# Side-chain changes at a nanobody interface with ribosomal protein eL22

A tyrosine on a β-strand stood out in a binding site otherwise built from helices and loops. The target was large ribosomal subunit protein eL22 from Cyanidiaceae, and the binder was a 122-residue nanobody.

Target sequence: MLAKTKKGSGTKKASNRRFVLDCSAPVGDAILDTASLEKFLQDRIKVNGKVGQLGDVVAVTRDGRTRITVLTRVPFSKRYLKYLAKKYLKKQQLRDFLRVVATGPDTYELRYFSIHDEDVEKDQEDMEDEE

Starting nanobody: QVQLVESGGGLVQAGGSLRLSCAASGSDFRLVLAGWYRQAPGKQRELVAVIIGEVKTRYADSVEGRSTISSDNAKNTVYLQLSSLKPEDTAVYYCNALPRELTPPGPRPHYWGQGTQVTVSS

Computed backbone of the complex, before any changes:
Amino acid sequence: MLAKTKKGSGTKKASNRRFVLDCSAPVGDAILDTASLEKFLQDRIKVNGKVGQLGDVVAVTRDGRTRITVLTRVPFSKRYLKYLAKKYLKKQQLRDFLRVVATGPDTYELRYFSIHDEDVEKDQEDMEDEE
Amino acid sequence: QVQLVESGGGLVQAGGSLRLSCAASGSDFRLVLAGWYRQAPGKQRELVAVIIGEVKTRYADSVEGRSTISSDNAKNTVYLQLSSLKPEDTAVYYCNALPRELTPPGPRPHYWGQGTQVTVSS
Repeated sequence: MLAKTKKGSGTKKASNRRFVLDCSAPVGDAILDTASLEKFLQDRIKVNGKVGQLGDVVAVTRDGRTRITVLTRVPFSKRYLKYLAKKYLKKQQLRDFLRVVATGPDTYELRYFSIHDEDVEKDQEDMEDEE
Repeated sequence: QVQLVESGGGLVQAGGSLRLSCAASGSDFRLVLAGWYRQAPGKQRELVAVIIGEVKTRYADSVEGRSTISSDNAKNTVYLQLSSLKPEDTAVYYCNALPRELTPPGPRPHYWGQGTQVTVSS
């Protein structure tokens, strides 16, 4: 059965989704490589509670040097992508410098942290920032 | 407003060392991301080294093992130590920095210095 901690009612519909993670800024500054991020996502995305089970229901690909696209045929929330992106930034020791910012309904962008942003970004209690 | 001033360039013999400095001046800022780039005659500007948060560094393959980037927050200064210099290291070296208070979102340009010439003779 589906795990506890439901992701909301929108995940009940079995529909194809396309998410984009735009890494233009940190790639342009040579502190992030999308090939590394692509592999991290391919290795860490869980399907039915298990990693490494992407099969043909989740595809992670690069679009140019600076963007990652995630295509899904299973319930997969935009917030789950944000969580994994933050986890990657922490592994790369970049979490204190880069934010994962929603820039559209299915799009995130990695942006540098500013002084005005540091008081609103909370890691642990920020996990359910959906409607 | 932030201004960057490079220093430490000059003429050096092959096998020698140089320490380049990039002093950032202005008010109410902190350096978050800084880097050194170089441009040799007839070539495109290329990354030499980058540092973010005083701890995470990355180096171009051509200088890895022969260079060290570091920063001193108290002086708002970024350093590039070059050693075992070769004639192919001859270039204008540019400092690039992104101050915290002036960090707009997107691919906006960072601040750049005017460059300092490094010439390595054989």

All structures and outcomes came from computational prediction and may not match real binding. Each round changed the best design so far, called the template. Numbering is sequential rather than by an antibody scheme, and residues belong to the nanobody unless assigned to the target.

## Round 1: G53P, G106S, H110F

His110 in CDR3 was hydrogen-bonded to target Asp29. Gly53 in CDR2 grazed target Phe97, and Gly106 made no lasting contact. The variant looked like a worse predicted binder than the template. Its placement was uncertain, but phenylalanine cannot supply histidine's hydrogen bond, which may have contributed.

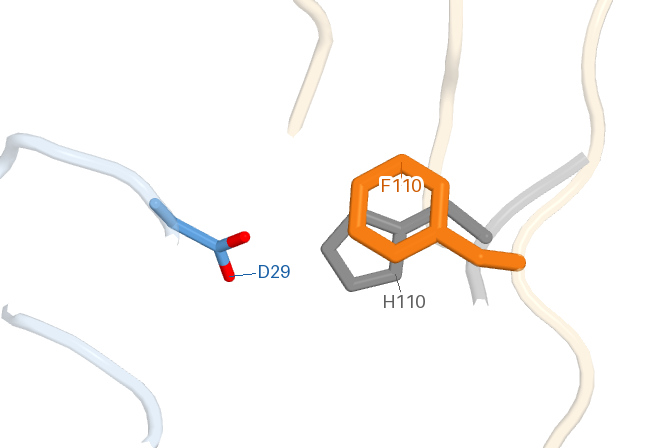
H110F near target Asp29, overlaid on the template's pose, with old side chains gray, new ones orange and target residues blue. These views use one predicted model apiece and draw its polar contacts as dashes; the description keeps to bonds found in a majority of the models.

## Round 2: L33H, V50D, T103V

Leu33 in CDR1 rested against target Asp29, Val50 in CDR2 against target Ile31, and Thr103 brushed target Ser114. Introduced into the template, these changes produced a predicted loss in binding. No reliable pose emerged. Placing a carboxylate beside the nonpolar target Ile31 was one plausible cost.

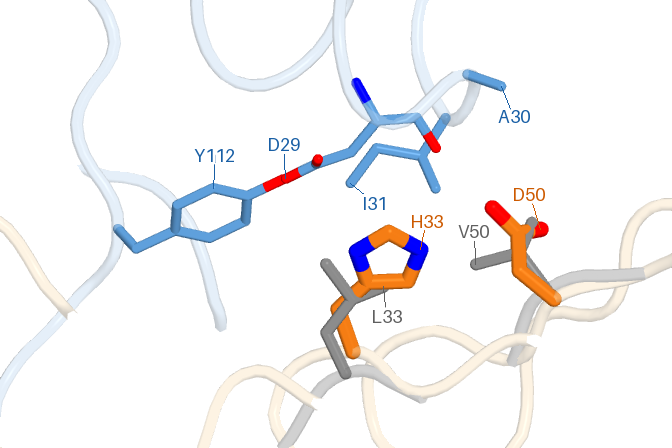
L33H and V50D, overlaid on the template's pose, near target Asp29, Ala30, Ile31 and Tyr112.

## Round 3: K56L, R58V, E101L

In CDR2, Lys56 and Arg58 were hydrogen-bonded to the backbone of target Gln92 and Ala30, respectively. Glu101 in CDR3 touched target Ile115. In this variant, the modelled interaction was weakened. The binding geometry was unresolved, though the aliphatic replacements could not have kept those hydrogen bonds.

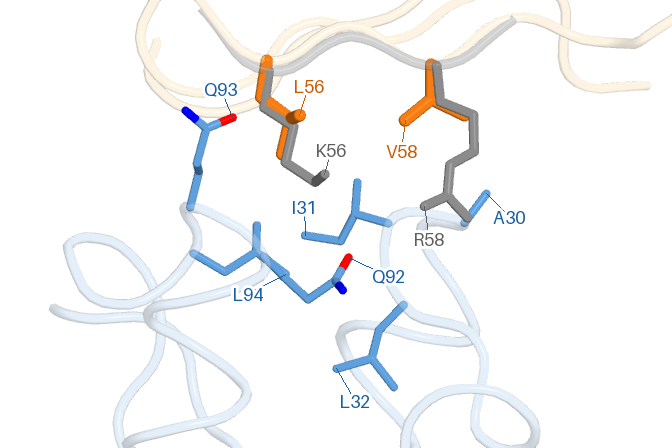
K56L and R58V, overlaid on the template's pose, near target Ala30, Ile31, Gln92 and Leu94.

## Round 4: L33V, G53S, P105Q

Leu33 contacted target Asp29, Gly53 skimmed target Phe97, and Pro105 in CDR3 had no consistent partner. The variant was predicted to bind less well than the template. It did not dock convincingly, leaving the cause unknown.

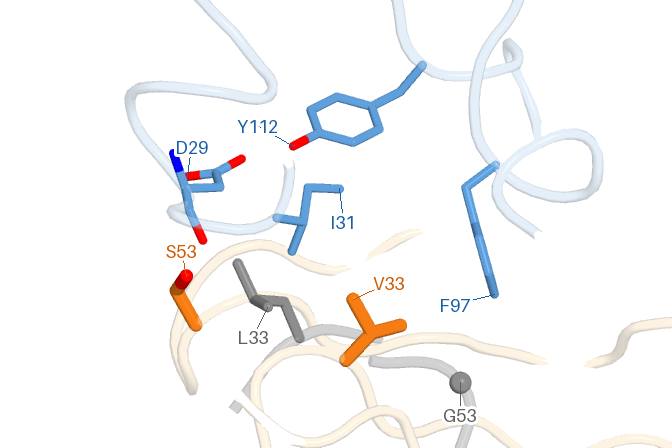
L33V and G53S with target Asp29, Ile31, Phe97 and Tyr112.

## Round 5: G53V, K56R, G106A

Lys56 lay against target Gln92 and Leu94, while Gly53 and Gly106 contributed little direct contact. Together, the changes reduced predicted binding. No dependable pose was found. Replacing the glycines may have restricted backbone shapes that the loops needed.

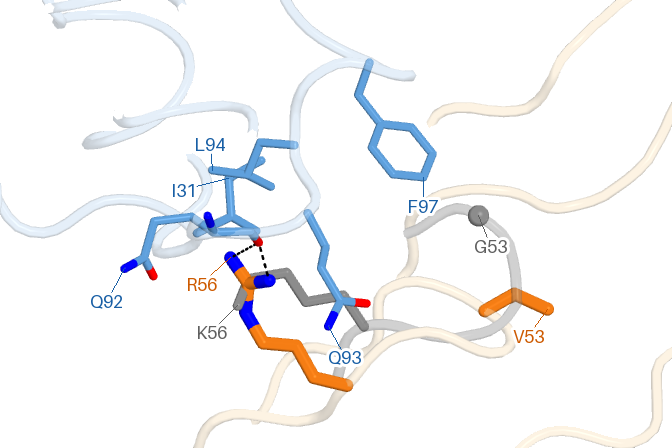
K56R and G53V with target Gln92, Gln93, Leu94 and Phe97.

## Round 6: L98K

Leu98 in CDR3 sat against the target's strand tyrosine, Tyr112. In the L98K variant, the computed interaction was weakened. Its orientation was uncertain, so contacts could not show why lysine failed in this background.

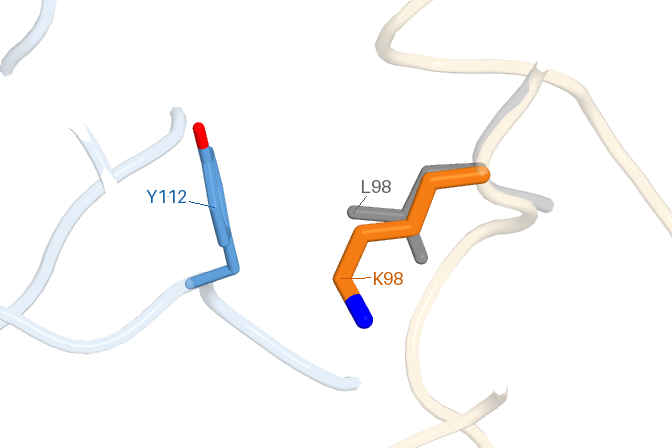
L98K, overlaid on the template's pose, beside target Tyr112.

## Round 7: L33I

This change moved the branch point of Leu33, which touched target Asp29, closer to the backbone. The variant looked like a poorer predicted binder than the template. With no trustworthy pose, the result went unexplained.

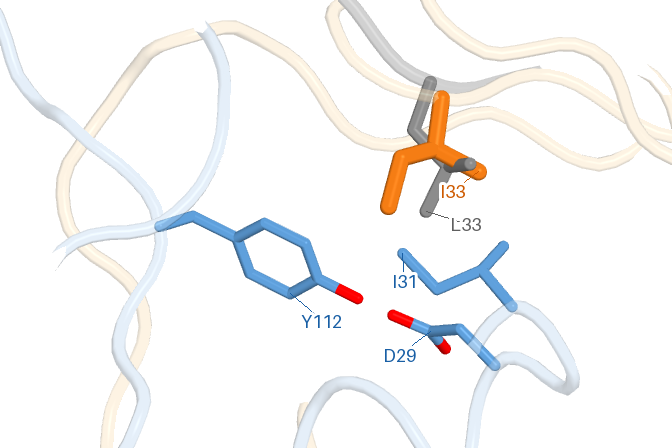
L33I with target Asp29, Ile31 and Tyr112.

## Round 8: V32A, G53N, T103I

Val32 in CDR1 leaned on target Phe97, whereas Gly53 and Thr103 only brushed the target. Introduced into the template, still the starting design, the changes lowered predicted binding. The complex was poorly defined. Shortening Val32 may have cost hydrophobic contact.

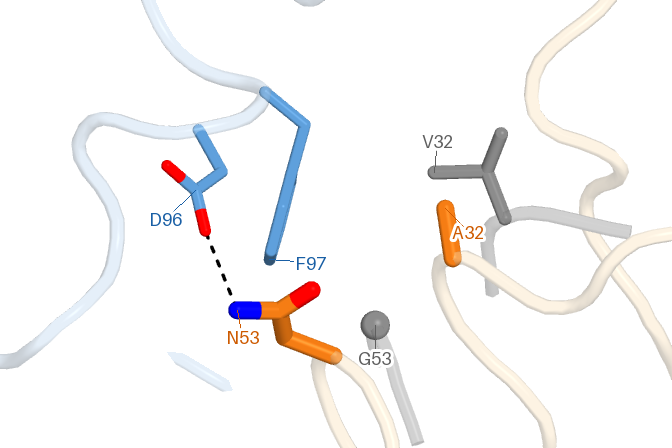
G53N and V32A with target Asp96 and Phe97.

## Round 9: V32I, L98K, H110K

Val32, Leu98 and His110 contacted target Phe97, Tyr112 and Asp29, respectively. In this variant, the predicted interaction was strengthened, and it became the template.

Lys98 and Lys110 formed salt bridges with target Asp29, and Lys98 kept contact with target Tyr112. Ile32 reached both target Phe97 and Tyr112. Lysine probably suited position 98 because its hydrocarbon stem could lie against the ring while its amine met the acid. Since L98K had failed alone, any benefit apparently depended on one or both accompanying changes.

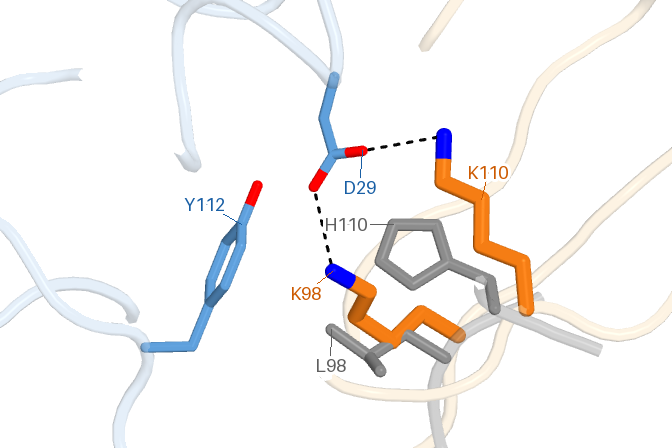
H110K and L98K with target Asp29 and Tyr112.

## Round 10: R108F

Arg108 in CDR3 rested on target Ser114. The R108F variant looked like a better predicted binder than the template and replaced it. Phe108 lay against target Tyr112. As the only change, it could be credited with the gain, probably through nonpolar contact between the rings.

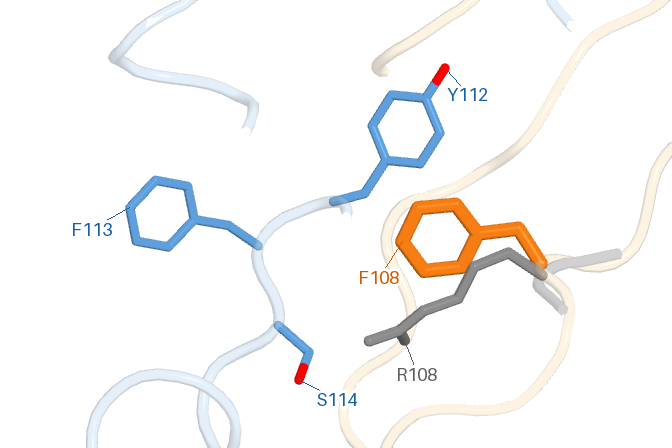
R108F with target Tyr112, Phe113 and Ser114.

## Round 11: F108D

Phe108, in contact with target Tyr112, was exchanged for a short acid. Introduced into the template, F108D produced a large predicted loss in binding. Asp108 only grazed target Tyr112 and Phe113, and framework Leu47 lost contact with target Ala30. Aspartate likely offered too little nonpolar surface to cover the tyrosine.

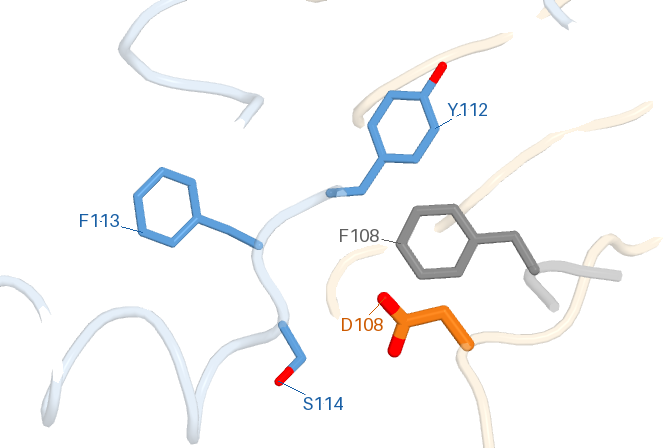
F108D with target Tyr112, Phe113 and Ser114.

## Round 12: I52L, R58L, K98G

Ile52 in CDR2 touched target Ile31, Phe97 and Tyr112. Arg58 bonded to the backbone of target Ala30, and Lys98 paired with target Asp29. In this variant, the modelled interaction was greatly weakened. No credible pose remained. Removing the side chains responsible for the salt bridge and the backbone hydrogen bond was a likely cause.

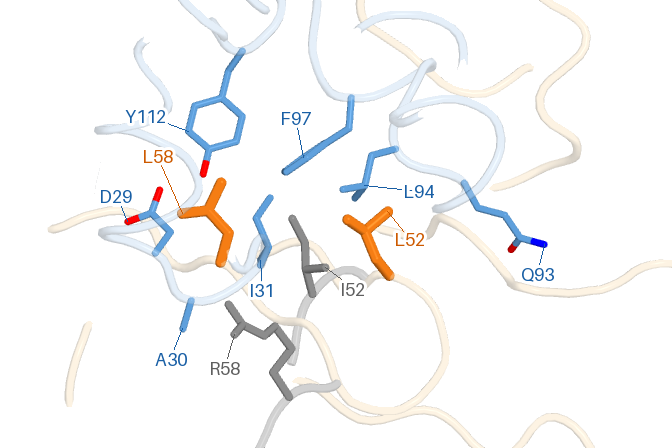
I52L and R58L with target Ala30, Ile31, Phe97 and Tyr112.

## Round 13: G53F, K56R, P104G

Gly53 skimmed target Phe97, Lys56 was hydrogen-bonded to target Gln92, and Pro104 in CDR3 touched target His116. The variant looked like a far worse predicted binder than the template.

Phe53 found no stable partner, Arg56 bonded to the backbone of target Gln92, and Gly104 scarcely reached target His116. Val50 and Arg58 both lost contact with target Ile31, suggesting that CDR2 had been unseated.

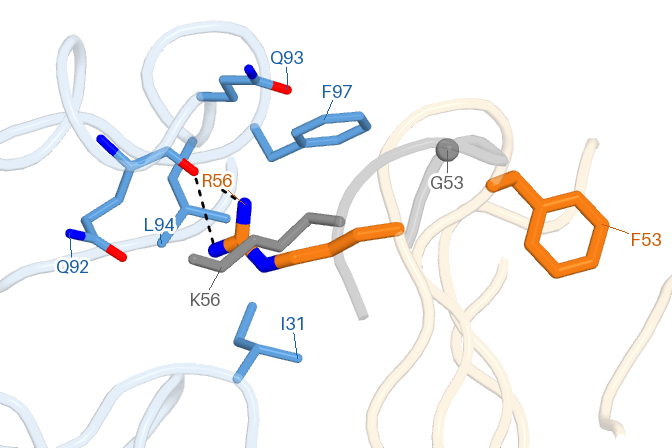
K56R and G53F with target Ile31, Gln92, Leu94 and Phe97.

## Round 14: V55R, K56V, R100Q

Val55 in CDR2 brushed target Gln93, and Lys56 contacted target Gln92 and Leu94. Arg100 in CDR3 lay loosely along target Phe113, Ser114 and Ile115. Together, the changes produced a predicted gain in binding and were carried forward.

Arg55 formed a salt bridge with target Asp96 and lay against target Phe97, while Val56 met target Gln93. Gln100 was hydrogen-bonded to the backbone of target Phe113. These new polar contacts may have outweighed the loss of Ile32's contact with target Phe97.

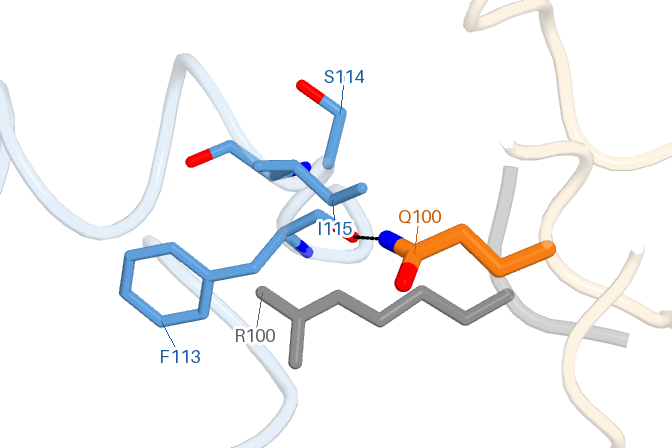
R100Q with target Phe113, Ser114 and Ile115.

## Round 15: D28G, K98L, F108H

Asp28 in CDR1 had no regular partner, Lys98 paired with target Asp29, and Phe108 covered target Tyr112. In this variant, the computed interaction was weakened.

Gly28 also stayed clear of the target. Leu98 touched target Tyr112 but could form no salt bridge, and His108 left the tyrosine to graze target Gly28 and Asp29. Either loss could have contributed, as could that of Gln100's backbone hydrogen bond.

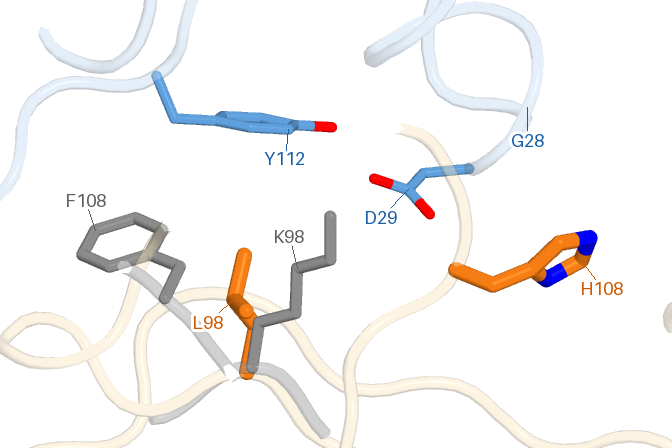
F108H and K98L near target Gly28, Asp29 and Tyr112, with the template overlaid on the variant's pose.

## Round 16: L33I, I52L, P99T

Leu33 touched target Asp29, Ile52 touched target Phe97 and Tyr112, and Pro99 in CDR3 made no lasting contact. The variant looked like a better predicted binder than the template and was kept.

Ile33, Leu52 and the unchanged Val56 all reached target Ile31, while Thr99 stayed out of contact. In CDR1, Ile32 met target Tyr112, and Arg30 bonded to the backbone of target Phe113 in place of Gln100. Closer packing around target Ile31 probably helped, although L33I alone had been unfavorable in the starting design.

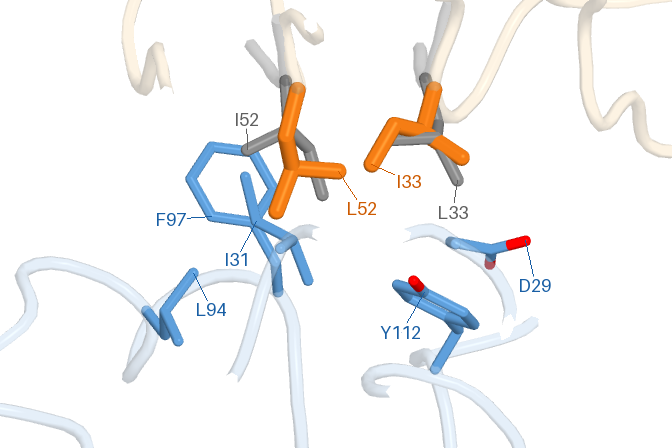
I52L and L33I with target Asp29, Ile31, Phe97 and Tyr112.

## What the predictions favor

The round 16 variant was the best overall, with a confidently modelled interface and far better predicted binding than the start. It carried V32I, L33I, I52L, V55R, K56V, L98K, P99T, R100Q, R108F and H110K.

Final nanobody: QVQLVESGGGLVQAGGSLRLSCAASGSDFRLIIAGWYRQAPGKQRELVAVILGERVTRYADSVEGRSTISSDNAKNTVYLQLSSLKPEDTAVYYCNAKTQELTPPGPFPKYWGQGTQVTVSS

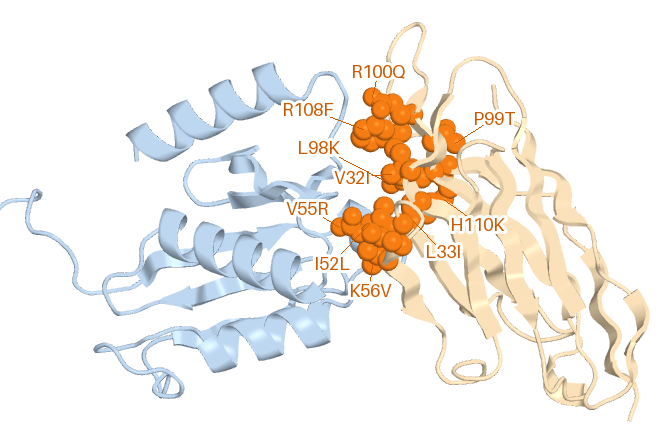
The final complex, with the target pale blue, the nanobody pale orange and side chains that differ from the start as orange spheres.

The predictions favored positive charge opposite the target's acids: Lys98 and Lys110 at target Asp29, and Arg55 at target Asp96. Between these, they favored nonpolar contact, with Phe108 and Ile32 on target Tyr112, Ile33 on target Ile31, and Leu52 and Val56 spanning target Ile31 and Phe97. Hydrogen-bonding side chains suited the adjoining loop, where Arg30 met the backbone of target Phe113 and Gln100 finally paired with target Ser114. Only the preference for phenylalanine at 108 rested on a gain from a single change.

The clearest thing to avoid was aspartate at 108, opposite target Tyr112. Every variant that replaced Gly53 or Arg58, or removed Lys98, was also predicted to bind worse, though always with other changes present. L98K and L33I were unfavorable alone yet belonged to the best design, so these preferences appeared to depend on the surrounding residues.